User: The target is a DUF1934 domain-containing protein: MKRKVKISFQTTTFIQGQQPDAFSFDTEGDLYIKGSASYLRFKETHAHKQDVFSTMKWDGRELMLIRQGTIIMRQSFLAKEETYGRYVTPEASWETKARTDTLLVQLPTGAKQKGRIYVRYQFFLQGQLTGEHEIRLAVERIE

The starting minibinder is: MEPELIKEIDNKEFNLKLRQFKEGDKLFVVIPKSKVDDKKVLEYIKKKAKEVAKEYKLKKVKFGLMEGDYLYRLPVELNN

Modelled complex:
């Protein structure tokens, strides 16, 4: 069953010796179950005006982030583990890695009206640490 | 073909780790978003990119902007 949701999305980058850099947006999306996994699909809107469609797949242990559109990437997250992904730009295809410190996924399925997703991780591009980040979603059913 | 890290420059004055990757005949330079609006830092980055491109005989220089886990392309190309 597919349900409409409201999403408050925030990402934060932690920079040593500086205030964290963050951006956020609100959007609507779809939450649905297929097989044993839950899927959250929504459009991202941020300062660079990129058309990015994001899917977060949750199977009870692994969170998979898929971005499509002007950005093409696939990155999984497992609590306290390193997982690999792929980022595609016009110039090259990049291997990525996420070292996940904290992963919390509470989707508004069944009787729950509100949920959240939280990921705190270090991100690597071709083996090089590029930063430490948080992704925060507040998810609320509107159907 | 995947990009290969060929140069890492740690400039402590600018608090900048500048990483430069080779893919084919191209140099790809990754710039943190926090540094892109500082003219002195940007001039330094461009200078180092030209030097590395000459050293490795690379024909094109491309710049990427890293914001969070997003890698955006900057529309700058150097033909040296």
């Amino acid at each position: 069953m597919k349900r409409k949701v409201k999403i408050s999305f925030q990402t934060t980058t932690f920079i040593q010796g500086q205030q964290p850099d963050a951006f956020s947006f609100d959007t609507e999306g779809d939450l649905y179950i297929k097989g044993s996994a839950s899927y959250l699909r929504f459009k991202e809107t941020h300062a660079h005006k990129q058309d990015v469609f994001s899917t977060m797949k949750w199977d009870g242990r692994e969170l998979m982030l898929i971005r499509q559109g002007t950005i093409i990437m696939r990155q999984s997250f497992l609590a306290k583990e390193e997982t690999y992904g792929r980022y595609v730009t016009p110039e090259a295809s990049w291997e990525t890695k996420a070292r996940t410190d904290t992963l919390l996924v509470q989707l508004p399925t069944g009787a729950k009206q509100k949920g959240r997703i939280y990921v705190r991780y270090q991100f690597f591009l071709q083996g090089q640490l590029t930063g430490e980040h948080e992704i925060r979603l507040a998810v609320e059913r509107i159907e | 073909m995947e990009p290969e890290l060929i140069k890492e420059i740690d400039n402590k004055e600018f608090n900048l780790k500048l990483r430069q990757f080779k893919e084919g005949d191209k140099l790809f330079v990754v710039i943190p978003k926090s540094k892109v609006d500082d003219k002195k830092v940007l001039e330094y980055i461009k200078k180092k990119a030209k030097e590395v491109a000459k050293e490795y005989k690379l024909k094109k220089v491309k710049f990427g902007l890293m914001e969070g886990d997003y890698l955006y392309r900057l529309p700058v190309e150097l033909n040296n």

Advisor: The structures and binding changes here all come from a model's predictions for each variant, not from measurements.

User: What happens on changing the binder's phenylalanine 21 to leucine and aspartate 69 to methionine?

Advisor: Predicted affinity decreases sharply. Phe21 rests against target Trp94, while Asp69 forms a salt bridge with target Arg67 and a hydrogen bond with Tyr121. Leucine offers less surface and methionine no charge, but the mutant has no reliable modelled placement, and either could be responsible.

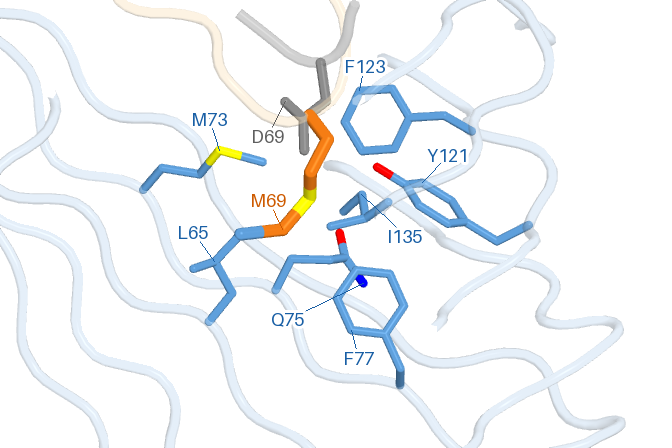
Aspartate 69 to methionine near target Met73 and Tyr121, with the old side chain gray, the new orange and target residues blue. Throughout, dashed lines are the polar contacts of just the one model drawn; the description keeps to bonds found in a majority of the models.

User: And lysine 17 to isoleucine?

Advisor: This is predicted to strengthen binding and becomes the baseline. Neither side chain makes lasting contact with the target, so the contacts don't explain it. Isoleucine may simply suit the binder's second strand.

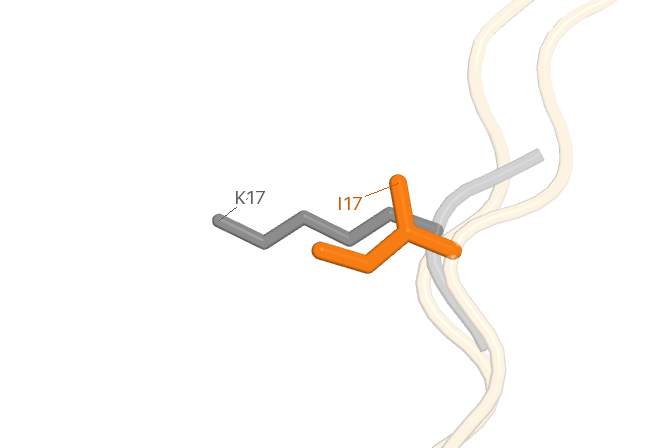
Lysine 17 to isoleucine, with no target residue nearby.

User: What about glutamate 67 to glycine with leucine 71 to tyrosine?

Advisor: The pair is computed to be very unfavorable. Glu67 hydrogen-bonds to target His48, and Leu71 lies against target Tyr87 and Trp94. The mutant cannot be placed confidently; glycine might loosen its strand, or tyrosine might crowd the interface.

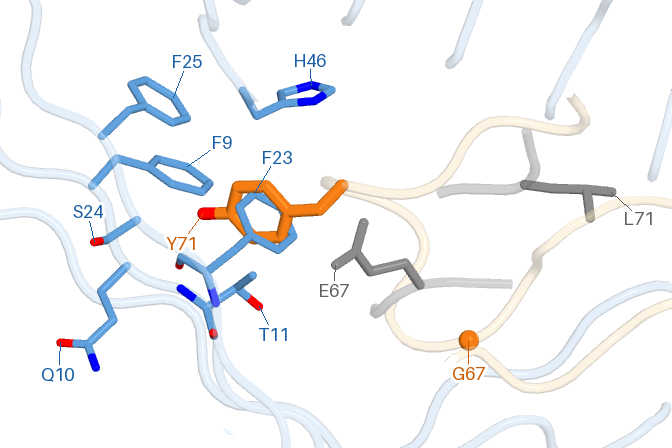
Leucine 71 to tyrosine and glutamate 67 to glycine, overlaid on the baseline pose, with target Phe23 and His46.

User: Glutamate 2 to alanine and arginine 73 to lysine?

Advisor: Predicted affinity decreases. Ala2 loses a hydrogen bond to target Gln126, and Lys73 only grazes target Glu91, where arginine makes a salt bridge. Either loss could matter.

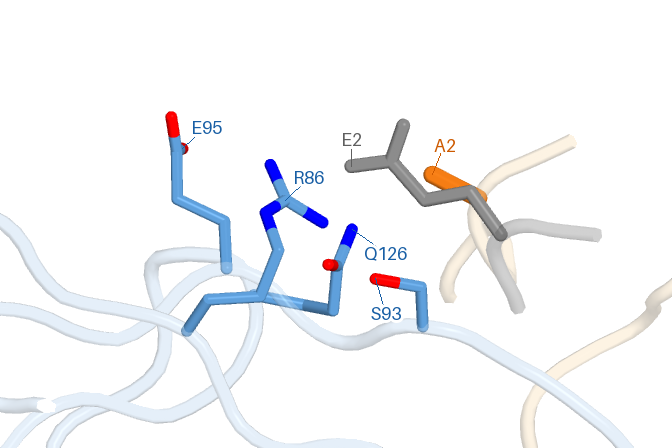
Glutamate 2 to alanine near target Ser93 and Gln126.

User: How about arginine 19 to leucine, glutamate 23 to asparagine and lysine 33 to arginine?

Advisor: These are predicted to weaken binding greatly, leaving no dependable pose. Leucine cannot reproduce Arg19's hydrogen bond to the backbone of target Leu129, though the other substitutions may contribute.

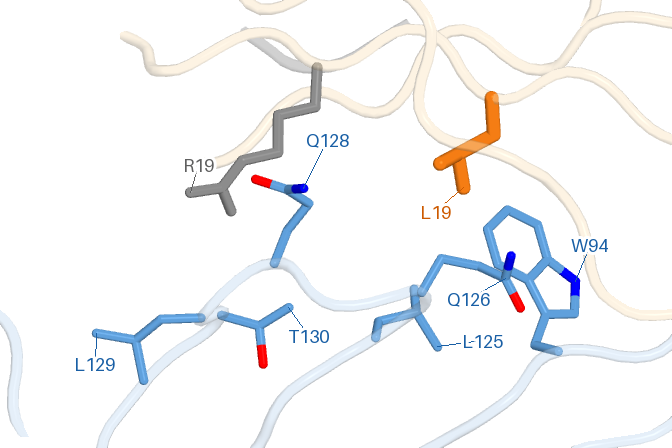
Arginine 19 to leucine, overlaid on the baseline pose, near target Gln128 and Leu129.

User: Glycine 68 to glutamine with aspartate 69 to leucine?

Advisor: The computed effect is unfavorable. Gln68 hydrogen-bonds to target Thr13 and Leu69 reaches target Phe77, but the binder shifts. The salt bridge to target Arg67 and binder Tyr70's hydrogen bonds disappear, probably outweighing the gains.

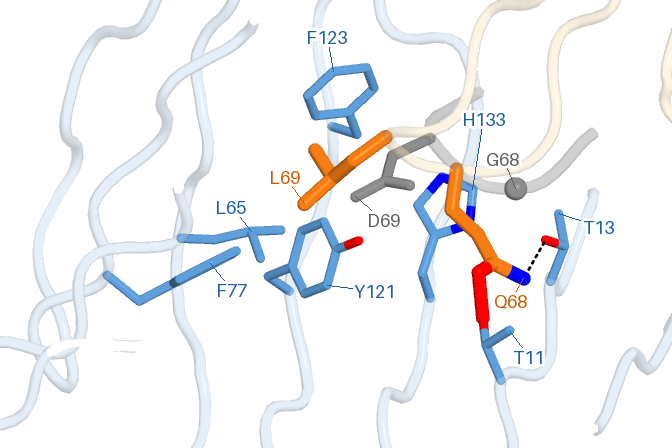
Aspartate 69 to leucine and glycine 68 to glutamine near target Thr13 and Phe77.

User: What does glycine 68 to histidine do?

Advisor: Predicted affinity decreases steeply. Gly68 sits in a loop, just brushing target Thr13 and His133. With histidine no convincing complex emerges, suggesting that the loop needs glycine's small size or backbone freedom.

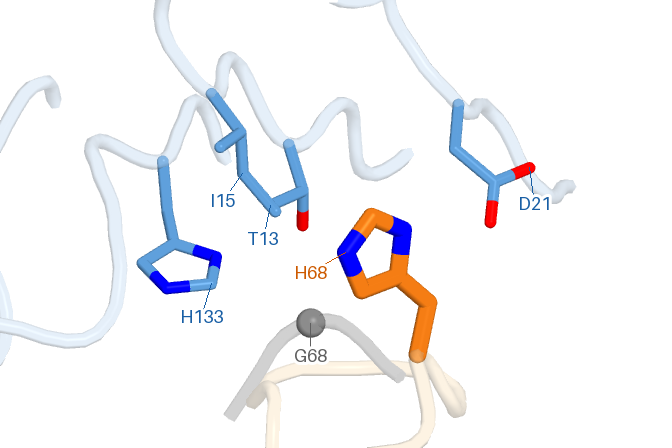
Glycine 68 to histidine near target Thr13 and His133.

User: And phenylalanine 28 to methionine together with glycine 68 to histidine?

Advisor: This too is computed to be strongly unfavorable, with an uncertain pose. It removes the Phe28 ring that meets target Trp94, but His68 alone is enough for a large drop, so methionine's effect is unclear.

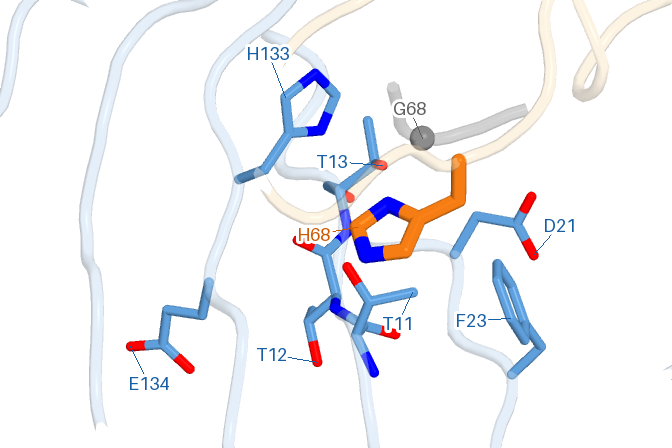
Glycine 68 to histidine, overlaid on the baseline pose, near target Thr13 and Asp21.

User: Tyrosine 70 to phenylalanine and leucine 71 to isoleucine?

Advisor: Together they are predicted to weaken binding. Lacking the hydroxyl, Phe70 loses hydrogen bonds to target Glu44 and Arg67. Ile71 keeps the backbone hydrogen bond to target Tyr87 but trades target Trp94 for Leu125. The two effects cannot be separated.

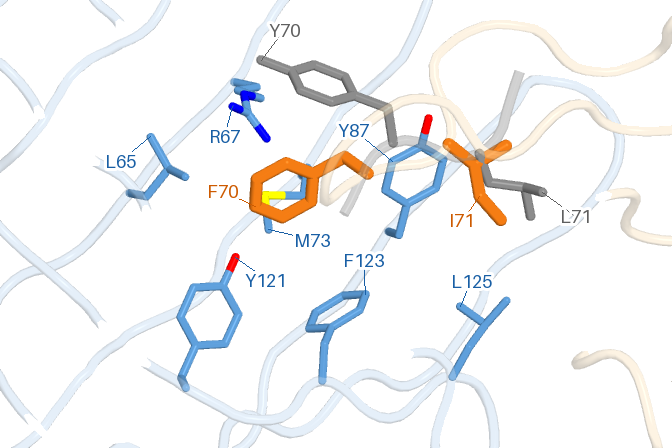
Tyrosine 70 to phenylalanine and leucine 71 to isoleucine near target Arg67 and Tyr87.

User: What of lysine 33 to asparagine, glycine 68 to histidine and tyrosine 72 to threonine?

Advisor: Predicted affinity decreases greatly, and the binder's placement is unreliable. Threonine may be too short to replace Tyr72 against target His46 and His48, but His68 could account for the result by itself.

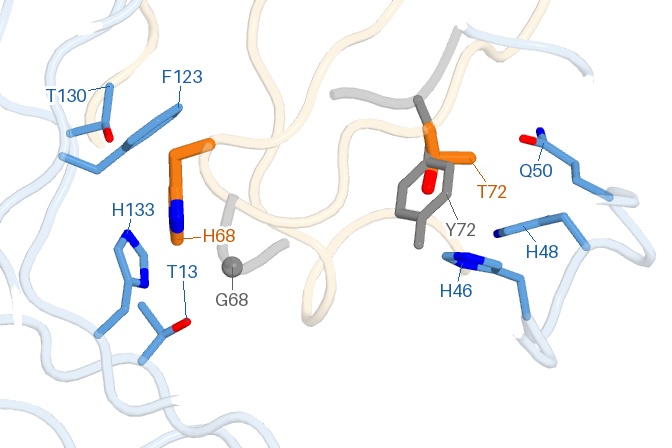
Tyrosine 72 to threonine and glycine 68 to histidine near target His46 and His133.

User: Lysine 62 to tyrosine and arginine 73 to tyrosine?

Advisor: Predicted affinity increases, and both join the baseline. Tyr62 reaches target Glu91, where lysine has no stable contact. Tyr73 gives up the salt bridge but lies against target Thr89, Glu91 and Trp94, hydrogen-bonding to the last. Binder Val30 also meets that tryptophan, so broader packing plausibly repays the lost charge pair.

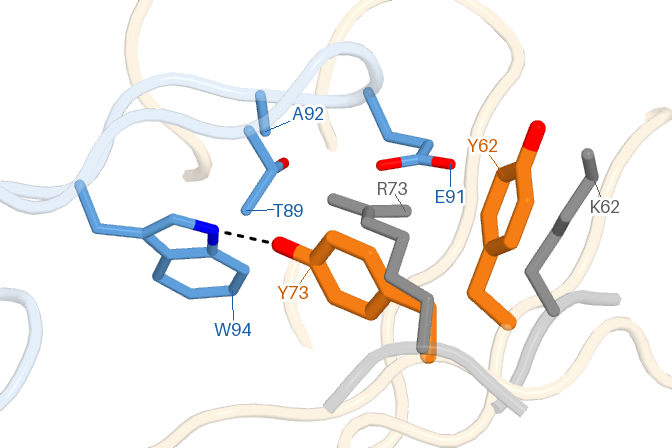
Arginine 73 to tyrosine and lysine 62 to tyrosine near target Glu91 and Trp94.

User: Phenylalanine 21 to histidine with leucine 71 to glutamate?

Advisor: This mutant is computed to be highly unfavorable and has no trustworthy pose. Both original side chains touch target Trp94, whose ring probably prefers hydrophobic neighbors to polar or charged ones.

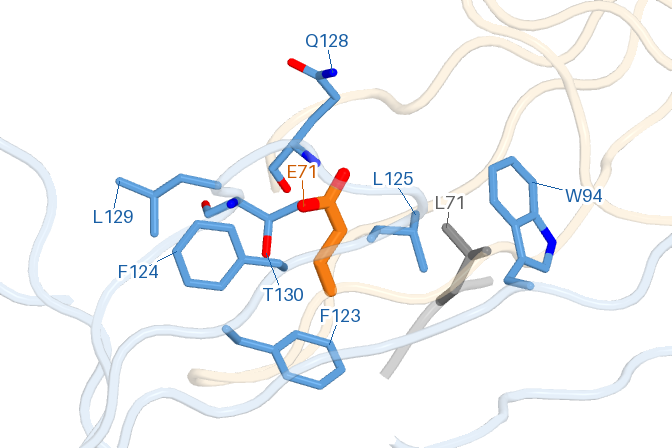
Leucine 71 to glutamate, overlaid on the baseline pose, near target Trp94 and Leu125.

User: How does tyrosine 70 to arginine fare?

Advisor: Predicted affinity is essentially unchanged, so the baseline keeps tyrosine. Hydrogen bonds to target Glu44 and Arg67 give way to a salt bridge with Glu44, perhaps offset by repulsion from Arg67.

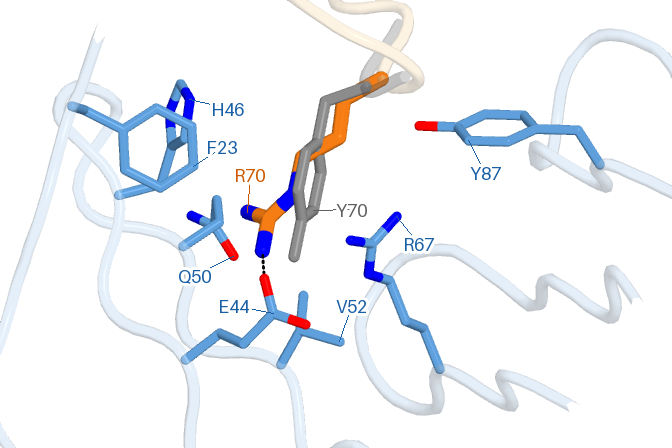
Tyrosine 70 to arginine near target Glu44 and Arg67.

User: Phenylalanine 21 to histidine, glutamate 67 to valine and tyrosine 72 to leucine?

Advisor: They are predicted to weaken binding severely. His21 loses target Trp94 and Gln128, Val67 loses target Phe23, and Leu72 loses a hydrogen bond to target Lys49. The interface thins at all three sites, so no single cause stands out.

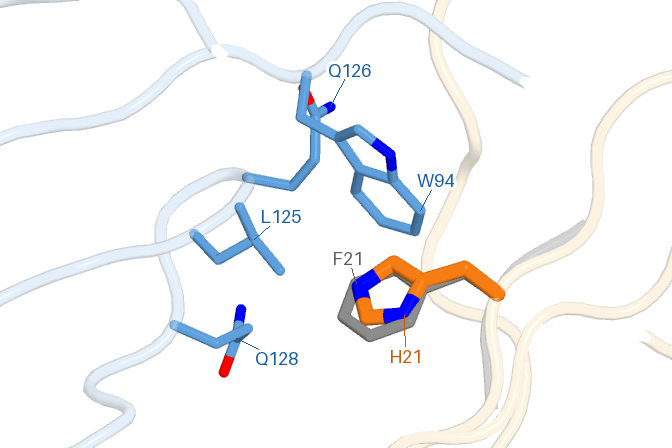
Phenylalanine 21 to histidine near target Trp94 and Gln126.

User: What about serine 34 to asparagine and aspartate 69 to asparagine?

Advisor: The pair is computed to be favorable and carries forward. Unlike serine, Asn34 touches target Ile15 and hydrogen-bonds to target Gln18. Asn69 replaces the salt bridge to target Arg67 with a hydrogen bond and keeps the one to target Tyr121. Charge seems dispensable there, though either substitution could supply the gain.

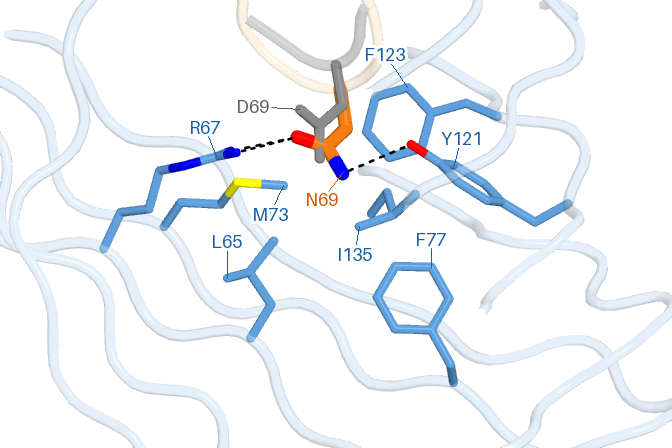
Aspartate 69 to asparagine near target Arg67 and Tyr121.

User: Glutamate 8 to lysine, asparagine 15 to glycine and tyrosine 70 to phenylalanine?

Advisor: Predicted affinity increases, making this the baseline. Lys8 hydrogen-bonds to target Gln128 and the Gly15 backbone to target Gln18, replacing glancing contacts. Phe70 nestles against target Val52, Arg67 and Ile71. In the preceding baseline Tyr70 already lacks its hydrogen bonds, so removing the hydroxyl may now cost little. The credit belongs to the combination.

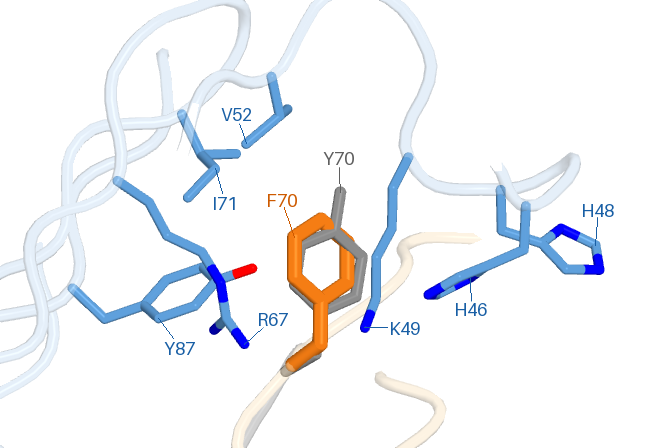
Tyrosine 70 to phenylalanine near target Val52, Arg67 and Ile71.

User: Asparagine 69 to aspartate with phenylalanine 70 to lysine?

Advisor: This is predicted to weaken binding. Asp69 regains its salt bridge to target Arg67, and Lys70 forms one with target Glu44. However, lysine loses target Val52 and Ile71 and brings positive charge beside Arg67, which may outweigh both bridges.

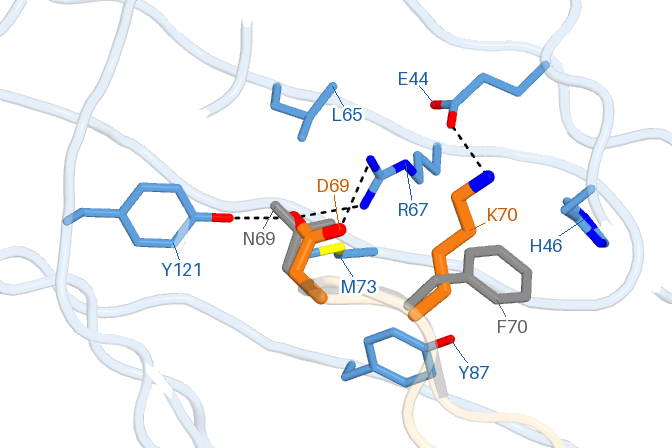
Asparagine 69 to aspartate and phenylalanine 70 to lysine near target Glu44 and Arg67.

User: Glycine 68 to histidine, asparagine 69 to phenylalanine and phenylalanine 70 to leucine?

Advisor: Predicted affinity decreases sharply. The binder shifts, with Phe69 moving toward target Phe23 and Phe25 and Leu70 toward target Leu65. Asn69's side-chain hydrogen bonds are gone, and the bulkier loop probably no longer fits its original site.

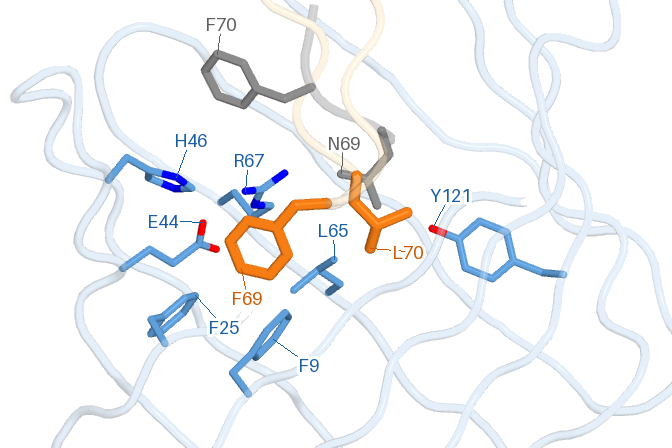
Asparagine 69 to phenylalanine and phenylalanine 70 to leucine near target Phe25 and Arg67, with the baseline overlaid on the new pose.

User: Which design is best overall?

Advisor: The mutant that adds Lys8, Gly15 and Phe70 to the retained Ile17, Tyr62, Tyr73, Asn34 and Asn69. Its modelled interface is confident, and its predicted binding is far stronger than the starting design's.

Its sequence is: MEPELIKKIDNKEFGLILRQFKEGDKLFVVIPKNKVDDKKVLEYIKKKAKEVAKEYKLKKVYFGLMEGNFLYYLPVELNN

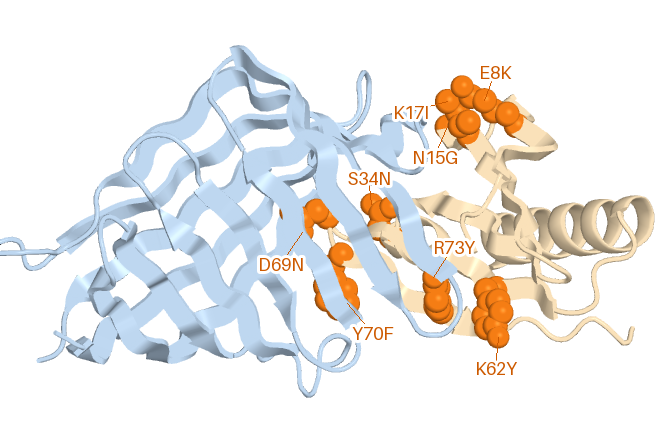
The final complex, with the target pale blue, the binder pale orange and substituted side chains as orange spheres.

User: What does this target want from a binder?

Advisor: The predictions favor hydrophobic and aromatic cover around target Trp94, supplied by binder Phe21, Phe28, Val30 and Leu71, with Tyr62 and Tyr73 extending it over target Glu91. Near target Arg67, they favor binder Gly68, a small hydrogen-bonding side chain at 69, and a ring at 70, although arginine matches tyrosine there in one background. Hydrogen bonds from binder Lys8, Gly15, Arg19 and Tyr72 complete the interface.

They disfavor bulk at binder position 68, hydrophobic replacements at 69 and polar ones at 21 or 71, and extra salt bridges do not reliably help. Most of these preferences are inferred from combined substitutions; the penalty for histidine at 68 is the one seen in isolation.